# Designing a nanobody against the pyocin activator PrtN

The target is the pyocin activator protein PrtN from Alteromonadales, or possibly one domain of it.

Target sequence: MEKSQLDELTNDIERELYSYIGPLLFGKHLYAALGFSSHDAFRQALSRKTIPVEIFTLPNRRGRFALSREVARWLASERLKPKRIKEEIQT

Starting nanobody, 117 residues: QLQLVESGGGLVQAGGSLRLSCTASGSTILMGWFRQGPGKEREFVAYIFSRSGNTYYADSVKGRFTISRDNAKNTLYLQMNSLKSEDTAVYYCAALAVSPEALQFVWGKGTRVTVSS

Folding the sequences together gives this model.
Amino acid sequence: MEKSQLDELTNDIERELYSYIGPLLFGKHLYAALGFSSHDAFRQALSRKTIPVEIFTLPNRRGRFALSREVARWLASERLKPKRIKEEIQT
Amino acid sequence: QLQLVESGGGLVQAGGSLRLSCTASGSTILMGWFRQGPGKEREFVAYIFSRSGNTYYADSVKGRFTISRDNAKNTLYLQMNSLKSEDTAVYYCAALAVSPEALQFVWGKGTRVTVSS
């Protein structure tokens, strides 16, 4: 996928996240979007500093936040790239 | 919880056509298709955005495959024309789902397409 097509995909994802949720992701929306199965899995990744987007706190709010724009960029770049995926012959 | 139900896979001769369908049970930001051929990694095929209708295609399928969506039926389609043996794969419906409970990428169970020479 060319860089310009990737930029367009990122913009489209961000627009939708902004419309459906807003400029910030948090709670289950955040950790599920990043592919974590639970809040505990997210917390462990956070403590190991292995989360692929910037995570921050706000002065008067509990919990962790990410910019929808940054999550959109990560989704576009990582979900479109080929990954090492197990073959279908498992079981 | 979002459910994706696929259909339309089967055996087809090279040069032929096939249409895949996928029905979603809930709201999606985008839907698309991935595929995994024998001994290969899973690869992106096409995306379509639910509201804008914007589409994205892998270079290997441009001009031969068409992704579309029927919003009234909440159904995603992949029209595959001019099929080649390298198109043989399990095709997975996928969606970026949005609900009060989740924002997550969800996969269907897959439907097998075999292109014989």

The site on the target is mostly helical. It includes acidic Glu8, Asp12 and Glu16, hydrophobic Leu9, Ile13, Leu17 and Tyr20, and patches around His29 and Leu80. Residues are numbered sequentially along each chain, without an antibody numbering scheme.

All structures and binding effects here come from computed models, not measurements. Each mutant is made from the working design, the best nanobody so far, and compared with it.

## Leucine 103 to tyrosine

Binder Leu103 nestles among target Leu17, Ile21, Leu25, His29 and Ala33, sharing a backbone hydrogen bond with Ala33. What does tyrosine do here?

Result: The substitution is predicted to be very harmful. The nanobody can no longer be placed reliably, perhaps because a large ring with a polar tip overfills this mostly hydrophobic pocket.

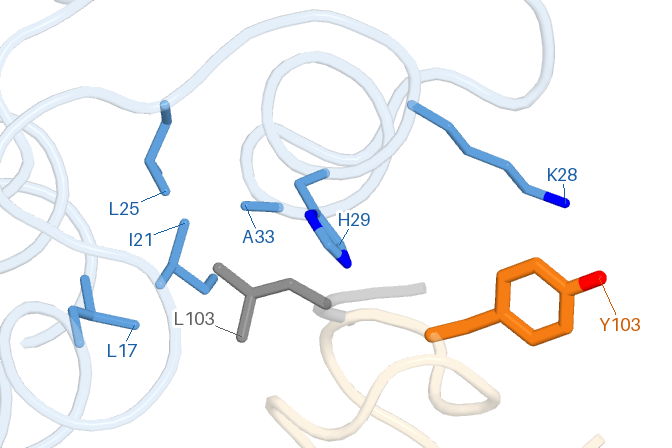
Leucine 103 (gray) to tyrosine (orange), overlaid on the earlier pose, with target residues including Leu17, Ile21 and His29 in blue. The close-ups each come from a single predicted structure, whose polar contacts are dashed; the discussion ignores those that don't recur across predictions.

## Phenylalanine 49 to threonine, leucine 103 to methionine

Binder Phe49 lies against target Leu9, Asp12, Ile13 and Glu16, while Leu103 fills the pocket by target Ile21. How do threonine and methionine compare?

Result: Predicted affinity is lower, and no dependable binding mode emerges. Threonine may cover too little of the helix, or methionine may fit the pocket less snugly.

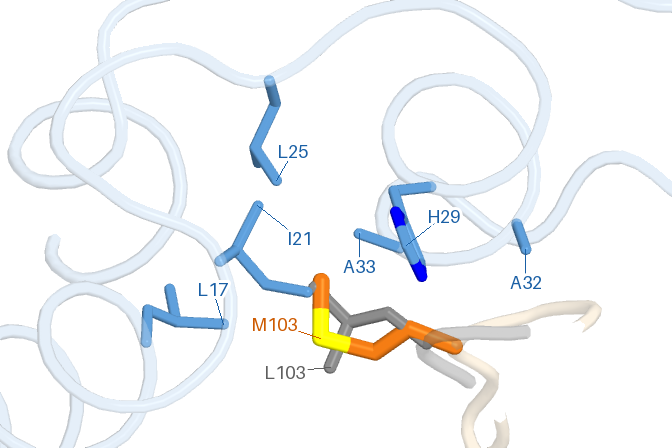
Leucine 103 to methionine among target Leu17, Ile21, His29 and Ala33.

## Asparagine 54 to aspartate, proline 100 to tyrosine

Binder Asn54 hydrogen-bonds to target Asp12, and Pro100 only grazes target His29. What follows when they become aspartate and tyrosine?

Result: The pair is expected to hurt badly, and the modelled complex is uncertain. Repulsion between the aspartates and a loop loosened by losing proline are both plausible causes.

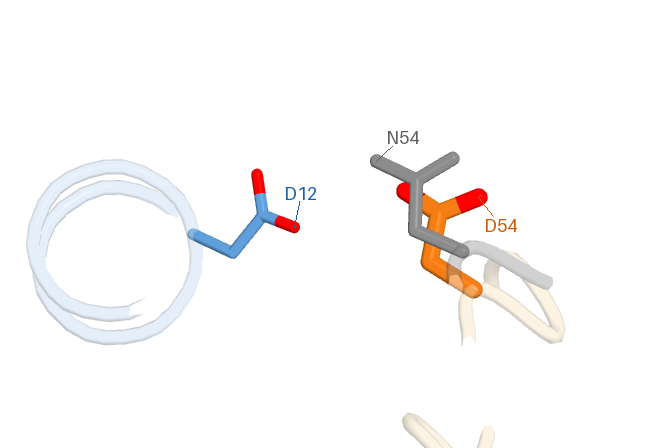
Asparagine 54 to aspartate beside target Asp12.

## Tyrosine 56 to phenylalanine

Binder Tyr56 rests on target Gln5, Glu8 and Leu9, hydrogen-bonding to Asp12 and the backbone of Glu8 and Leu9. How does phenylalanine fare?

Result: Predicted affinity is much lower, with no clear docking position. Only the hydroxyl is removed, which suggests that its hydrogen bonds anchor the nanobody to this helix.

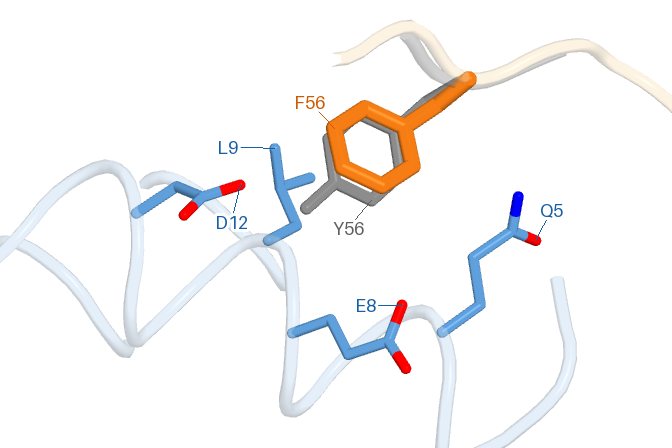
Tyrosine 56 to phenylalanine, overlaid on the earlier pose, with target Gln5, Glu8, Leu9 and Asp12.

## Asparagine 54 to arginine, glutamine 104 to tryptophan

Binder Asn54 has its hydrogen bond to target Asp12, and Gln104 leans on target Ala32. What do arginine and tryptophan change?

Result: This mutant is predicted to be helpful and becomes the working design. Arg54 forms a salt bridge with target Asp12, Trp104 lies on Ala32, and binder Ala102 gains contact with target Lys28. Charge pairing and a broader nonpolar surface may each contribute.

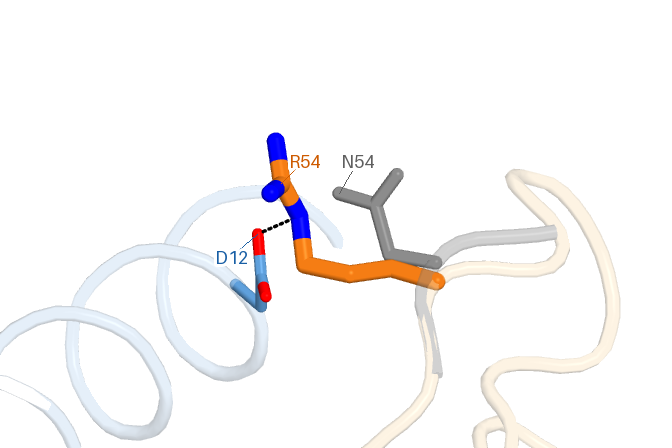
Asparagine 54 to arginine beside target Asp12.

## Valine 98 to methionine, phenylalanine 105 to aspartate

Binder Val98 touches target Tyr20, and Phe105 sits against target Arg79 and Leu80. What happens with methionine and aspartate in their places?

Result: Together they are predicted to be very harmful, leaving the binding mode unresolved. Aspartate could in principle pair with target Arg79, but it gives up a large hydrophobic face, and methionine may crowd Tyr20.

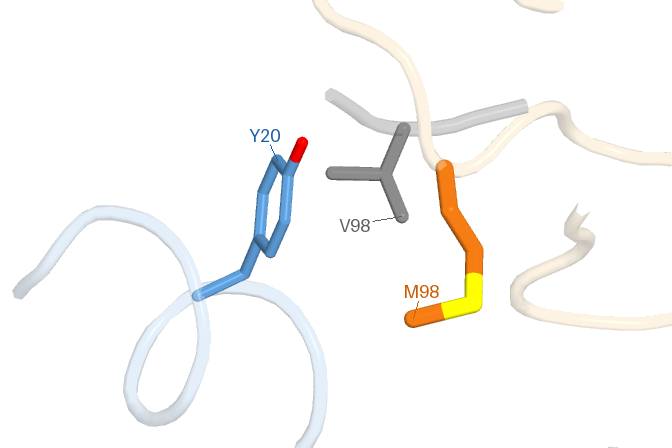
Valine 98 to methionine next to target Tyr20.

## Tyrosine 56 to tryptophan

In the working design, Tyr56 contacts target Met1, Glu8, Leu9 and Asp12, with the same hydrogen bonds as before. How does tryptophan compare?

Result: It is expected to hurt. Trp56 touches target Gln5, Glu8 and Leu9 and still bonds to Asp12, but loses the bonds to the target backbone, probably because it cannot mimic the hydroxyl. Binder Phe44 also leaves target Met1. The salt bridge from binder Arg51 to target Glu16 gives way to backbone hydrogen bonds from Arg51 and Ser52.

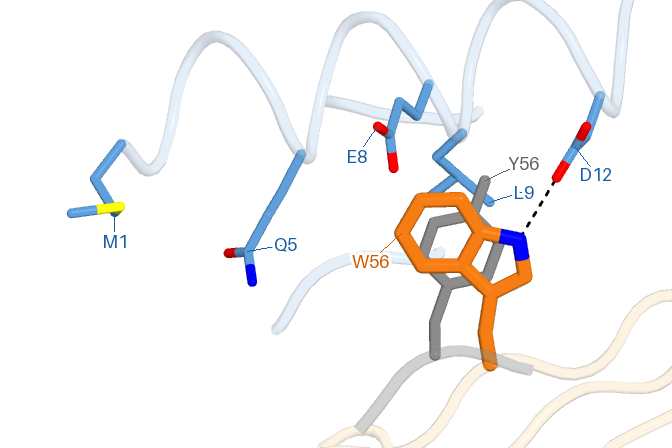
Tyrosine 56 to tryptophan with target Met1, Gln5, Glu8, Leu9 and Asp12.

## Serine 99 to threonine, tryptophan 104 to glutamine

The backbone of binder Ser99 hydrogen-bonds to target His29, and Trp104 covers target Ala32. What comes of threonine at 99 with glutamine restored at 104?

Result: Predicted affinity falls sharply. Thr99 keeps the bond and binder Val98 reaches target Ile21, but Gln104 makes no lasting contact and binder Ala102 loses target Lys28. Losing the tryptophan may matter, though threonine's branching could too.

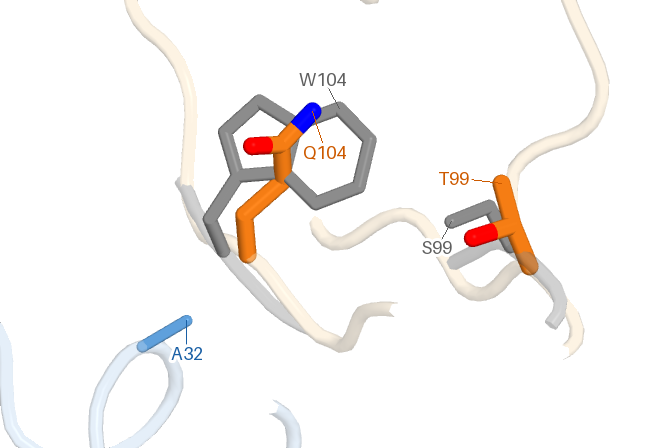
Serine 99 to threonine and tryptophan 104 to glutamine, with target Ala32.

## Glutamate 101 to aspartate

Binder Glu101 only brushes target Lys28 and His29. What is the effect of the shorter aspartate?

Result: The substitution is predicted to be harmless but no real gain, so it is not kept. Asp101 stays just as peripheral, which probably explains the tolerance. Elsewhere, binder Tyr47 meets target Met1, the Pro100 backbone bonds to target His29, and binder Arg54 nears the like charge of target Arg15.

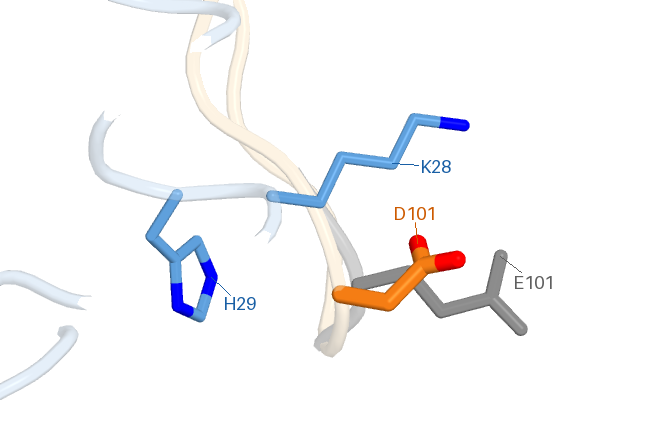
Glutamate 101 to aspartate near target Lys28 and His29.

## Glutamate 101 to isoleucine, alanine 102 to glutamine

Next to the peripheral Glu101, binder Ala102 touches target Lys28 and bonds through its backbone to His29. How do isoleucine at 101 and glutamine at 102 fare?

Result: They are expected to hurt greatly, and the model finds no convincing arrangement. Glutamine may be too large for alanine's space, or the loop may miss a negative charge near target Lys28.

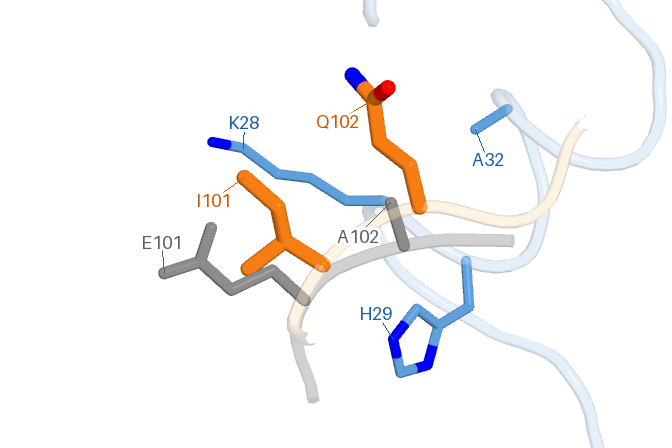
Glutamate 101 to isoleucine and alanine 102 to glutamine, with target Lys28, His29 and Ala32.

## Leucine 96 to isoleucine, valine 98 to asparagine

Binder Leu96 meets target Leu75, and Val98 meets target Tyr20. What if they become isoleucine and asparagine?

Result: Predicted affinity is far lower, and the nanobody's placement is doubtful. Polar asparagine may suit the tyrosine ring poorly, while isoleucine's different branching may disturb the contact with target Leu75.

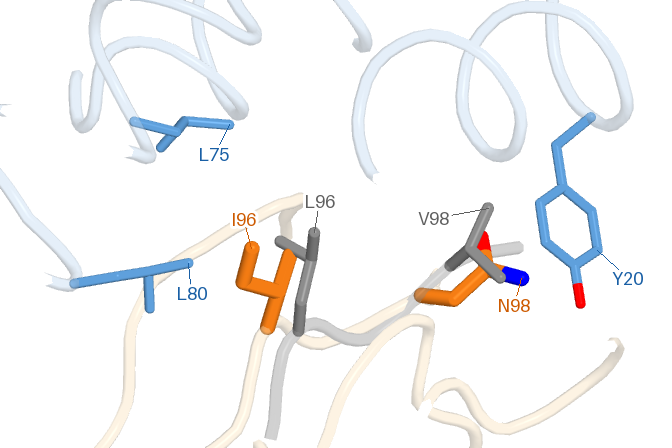
Leucine 96 to isoleucine and valine 98 to asparagine, with target Tyr20, Leu75 and Leu80.

## Serine 99 to asparagine

Binder Ser99 holds target His29 by a backbone hydrogen bond. What does an asparagine side chain do here?

Result: It is predicted to be very harmful, yielding no trustworthy complex. The contacts do not explain this, although serine may help shape the loop.

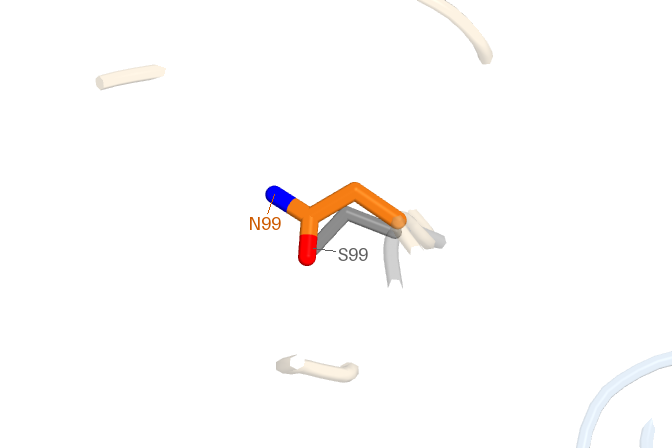
Serine 99 to asparagine, with no target residue near enough to draw.

## Leucine 103 to serine, phenylalanine 105 to arginine

Binder Leu103 sits among target Leu17, Ile21, His29 and Ala33, and Phe105 against target Arg79 and Leu80. How does the interface respond to serine and arginine?

Result: A large loss of affinity is predicted, with no well-defined binding mode. Serine probably leaves the pocket underfilled, and arginine may repel target Arg79.

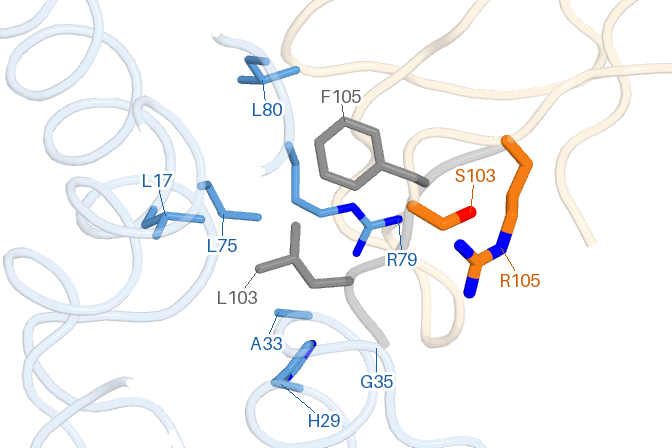
Leucine 103 to serine and phenylalanine 105 to arginine, overlaid on the earlier pose, with target Leu17, His29, Arg79 and Leu80.

## Isoleucine 29 to leucine

Binder Ile29 lies against target Glu16 and Tyr20. What happens with its isomer, leucine?

Result: The swap is expected to hurt severely. Leu29 keeps target Glu16 but loses Tyr20, and binder Arg51 loses its salt bridge to Glu16. Isoleucine's shape seems to support both its own packing and that nearby charge pair.

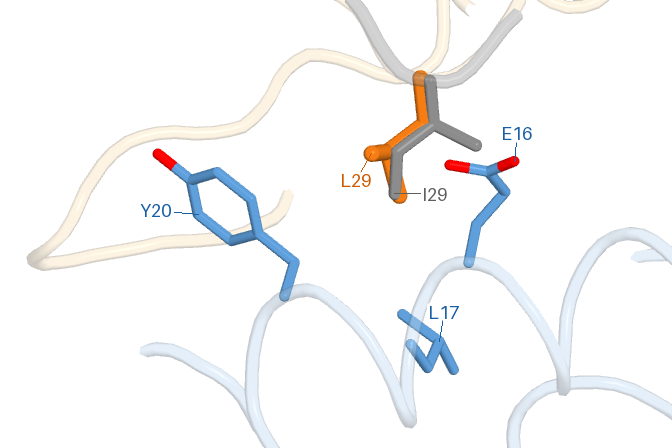
Isoleucine 29 to leucine with target Glu16, Leu17 and Tyr20.

## Tryptophan 104 to alanine

Binder Trp104 rests on target Ala32. How does alanine compare?

Result: Predicted affinity is lower. Ala104 hardly reaches target Ala32, and binder Ala102 again loses target Lys28. This single substitution suggests that the large ring contributes in its own right, perhaps by seating the loop.

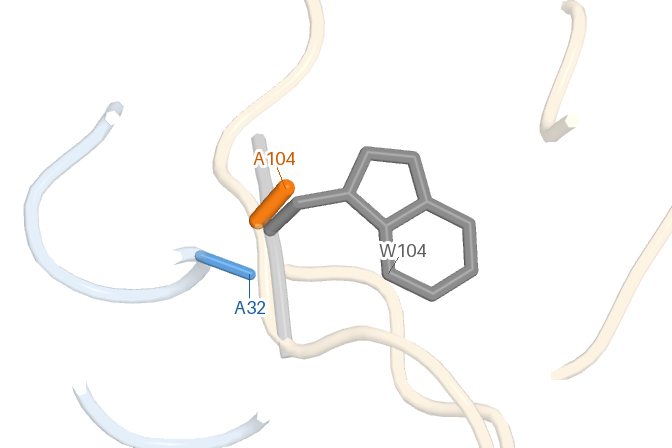
Tryptophan 104 to alanine beside target Ala32.

## Arginine 51 to asparagine, leucine 103 to asparagine

Binder Arg51 forms a salt bridge with target Glu16, bonds to Ser19 and lies on Tyr20. Binder Leu103 occupies the pocket by target Leu17. What does asparagine do at both positions?

Result: The mutant is predicted to be very harmful and cannot be docked with any certainty. Asparagine cannot supply the salt bridge and is probably too polar for the pocket, so either substitution could be responsible.

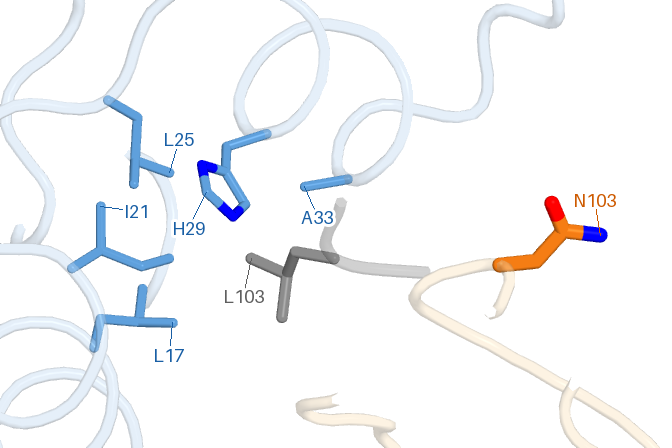
Leucine 103 to asparagine, overlaid on the earlier pose, with target Leu17, Ile21, His29 and Ala33.

## Phenylalanine 49 to methionine

Binder Phe49 spans target Leu9, Asp12, Ile13 and Glu16. What is the effect of methionine?

Result: Predicted affinity is higher, and Met49 joins the working design. It touches only target Asp12, while binder Tyr47 gains target Met1 and binder Arg54 approaches target Arg15. These contacts do not account for the gain, but a flexible side chain may fit the helix with less strain than a ring.

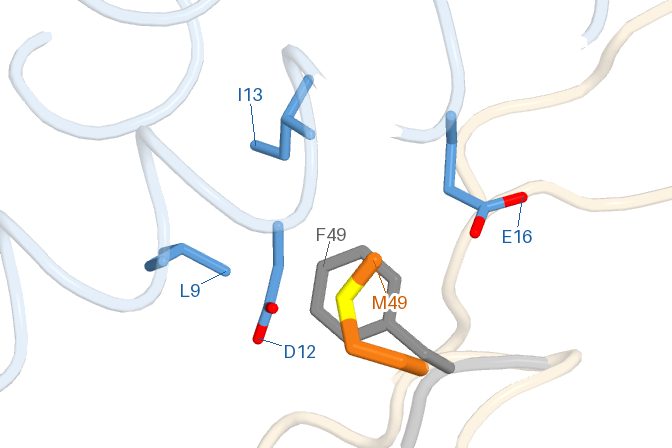
Phenylalanine 49 to methionine with target Leu9, Asp12, Ile13 and Glu16.

## Tryptophan 104 to proline

Binder Trp104 now only skims target Ala32. What does proline do in its place?

Result: It is expected to hurt a great deal. Pro104 has no persistent target contact, although the binder's Pro100 backbone gains a bond to target His29. Proline removes the large ring and may also distort the backbone beside binder Leu103.

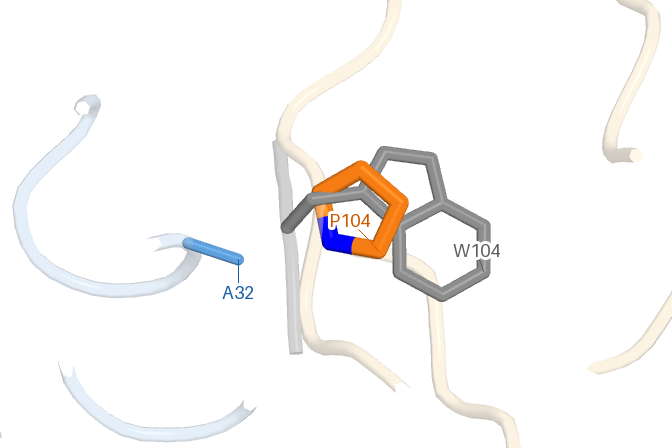
Tryptophan 104 to proline beside target Ala32.

## Tyrosine 47 to leucine, arginine 54 to histidine

Binder Tyr47 touches target Met1, Leu9 and Leu80, bonding to the Leu80 backbone. Binder Arg54 has its salt bridge with target Asp12 but lies near target Arg15. How do leucine and histidine fare?

Result: The pair is expected to help, and both are carried forward. Leu47 keeps only target Leu9, His54 hydrogen-bonds to Asp12, and binder Met49 gains target Ile13. Relief of repulsion from Arg15 or a closer fit around the smaller leucine could explain the gain, but the two are not tested separately.

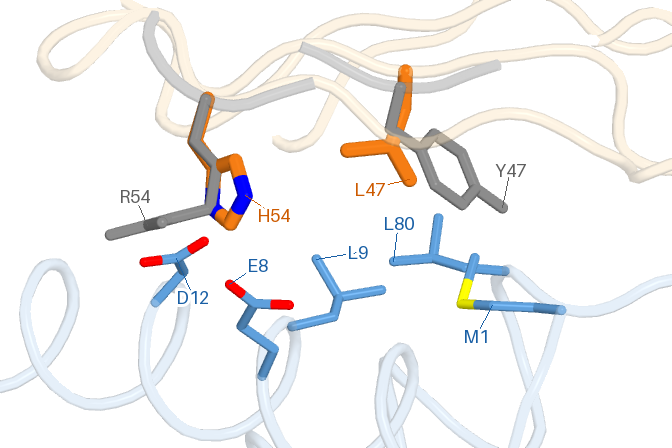
Tyrosine 47 to leucine and arginine 54 to histidine, with target Met1, Leu9, Asp12 and Leu80.

## What does this target want from a binder?

The best design overall carries tyrosine 47 to leucine, phenylalanine 49 to methionine, asparagine 54 to histidine and glutamine 104 to tryptophan. Its predicted affinity is far higher than that of the starting nanobody, and its interface is modelled with confidence.

Final sequence: QLQLVESGGGLVQAGGSLRLSCTASGSTILMGWFRQGPGKEREFVALIMSRSGHTYYADSVKGRFTISRDNAKNTLYLQMNSLKSEDTAVYYCAALAVSPEALWFVWGKGTRVTVSS

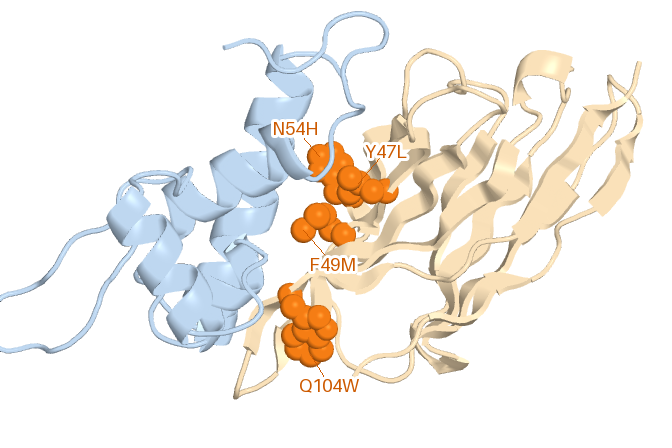
The final complex, with the target pale blue, the binder pale orange and the side chains that differ from the start as orange spheres.

Along the target's acidic helix, the predictions favor precisely placed polar groups. Binder Tyr56 appears to need its hydroxyl, and Ile29 its exact shape against target Tyr20, where binder Arg51 also lies as it pairs with target Glu16. Flexible methionine is preferred to phenylalanine at binder position 49. Leu47 on target Leu9 and His54 on target Asp12 are favored as a pair.

Around target His29, they favor aliphatic Leu103 in the hydrophobic pocket, small Ser99 in the binder loop and broad Trp104 over target Ala32. Binder Leu96, Val98, Ala102 and Phe105 add nonpolar contacts, though like Arg51 they are tested only in double mutants. Peripheral Glu101 tolerates aspartate.

The predictions argue against tyrosine at 103, asparagine at 99, proline or alanine at 104, and combinations that put polar side chains on the hydrophobic contacts. They also warn against assuming that a similar residue is safe, since phenylalanine at 56 and leucine at 29 are both predicted to be very harmful.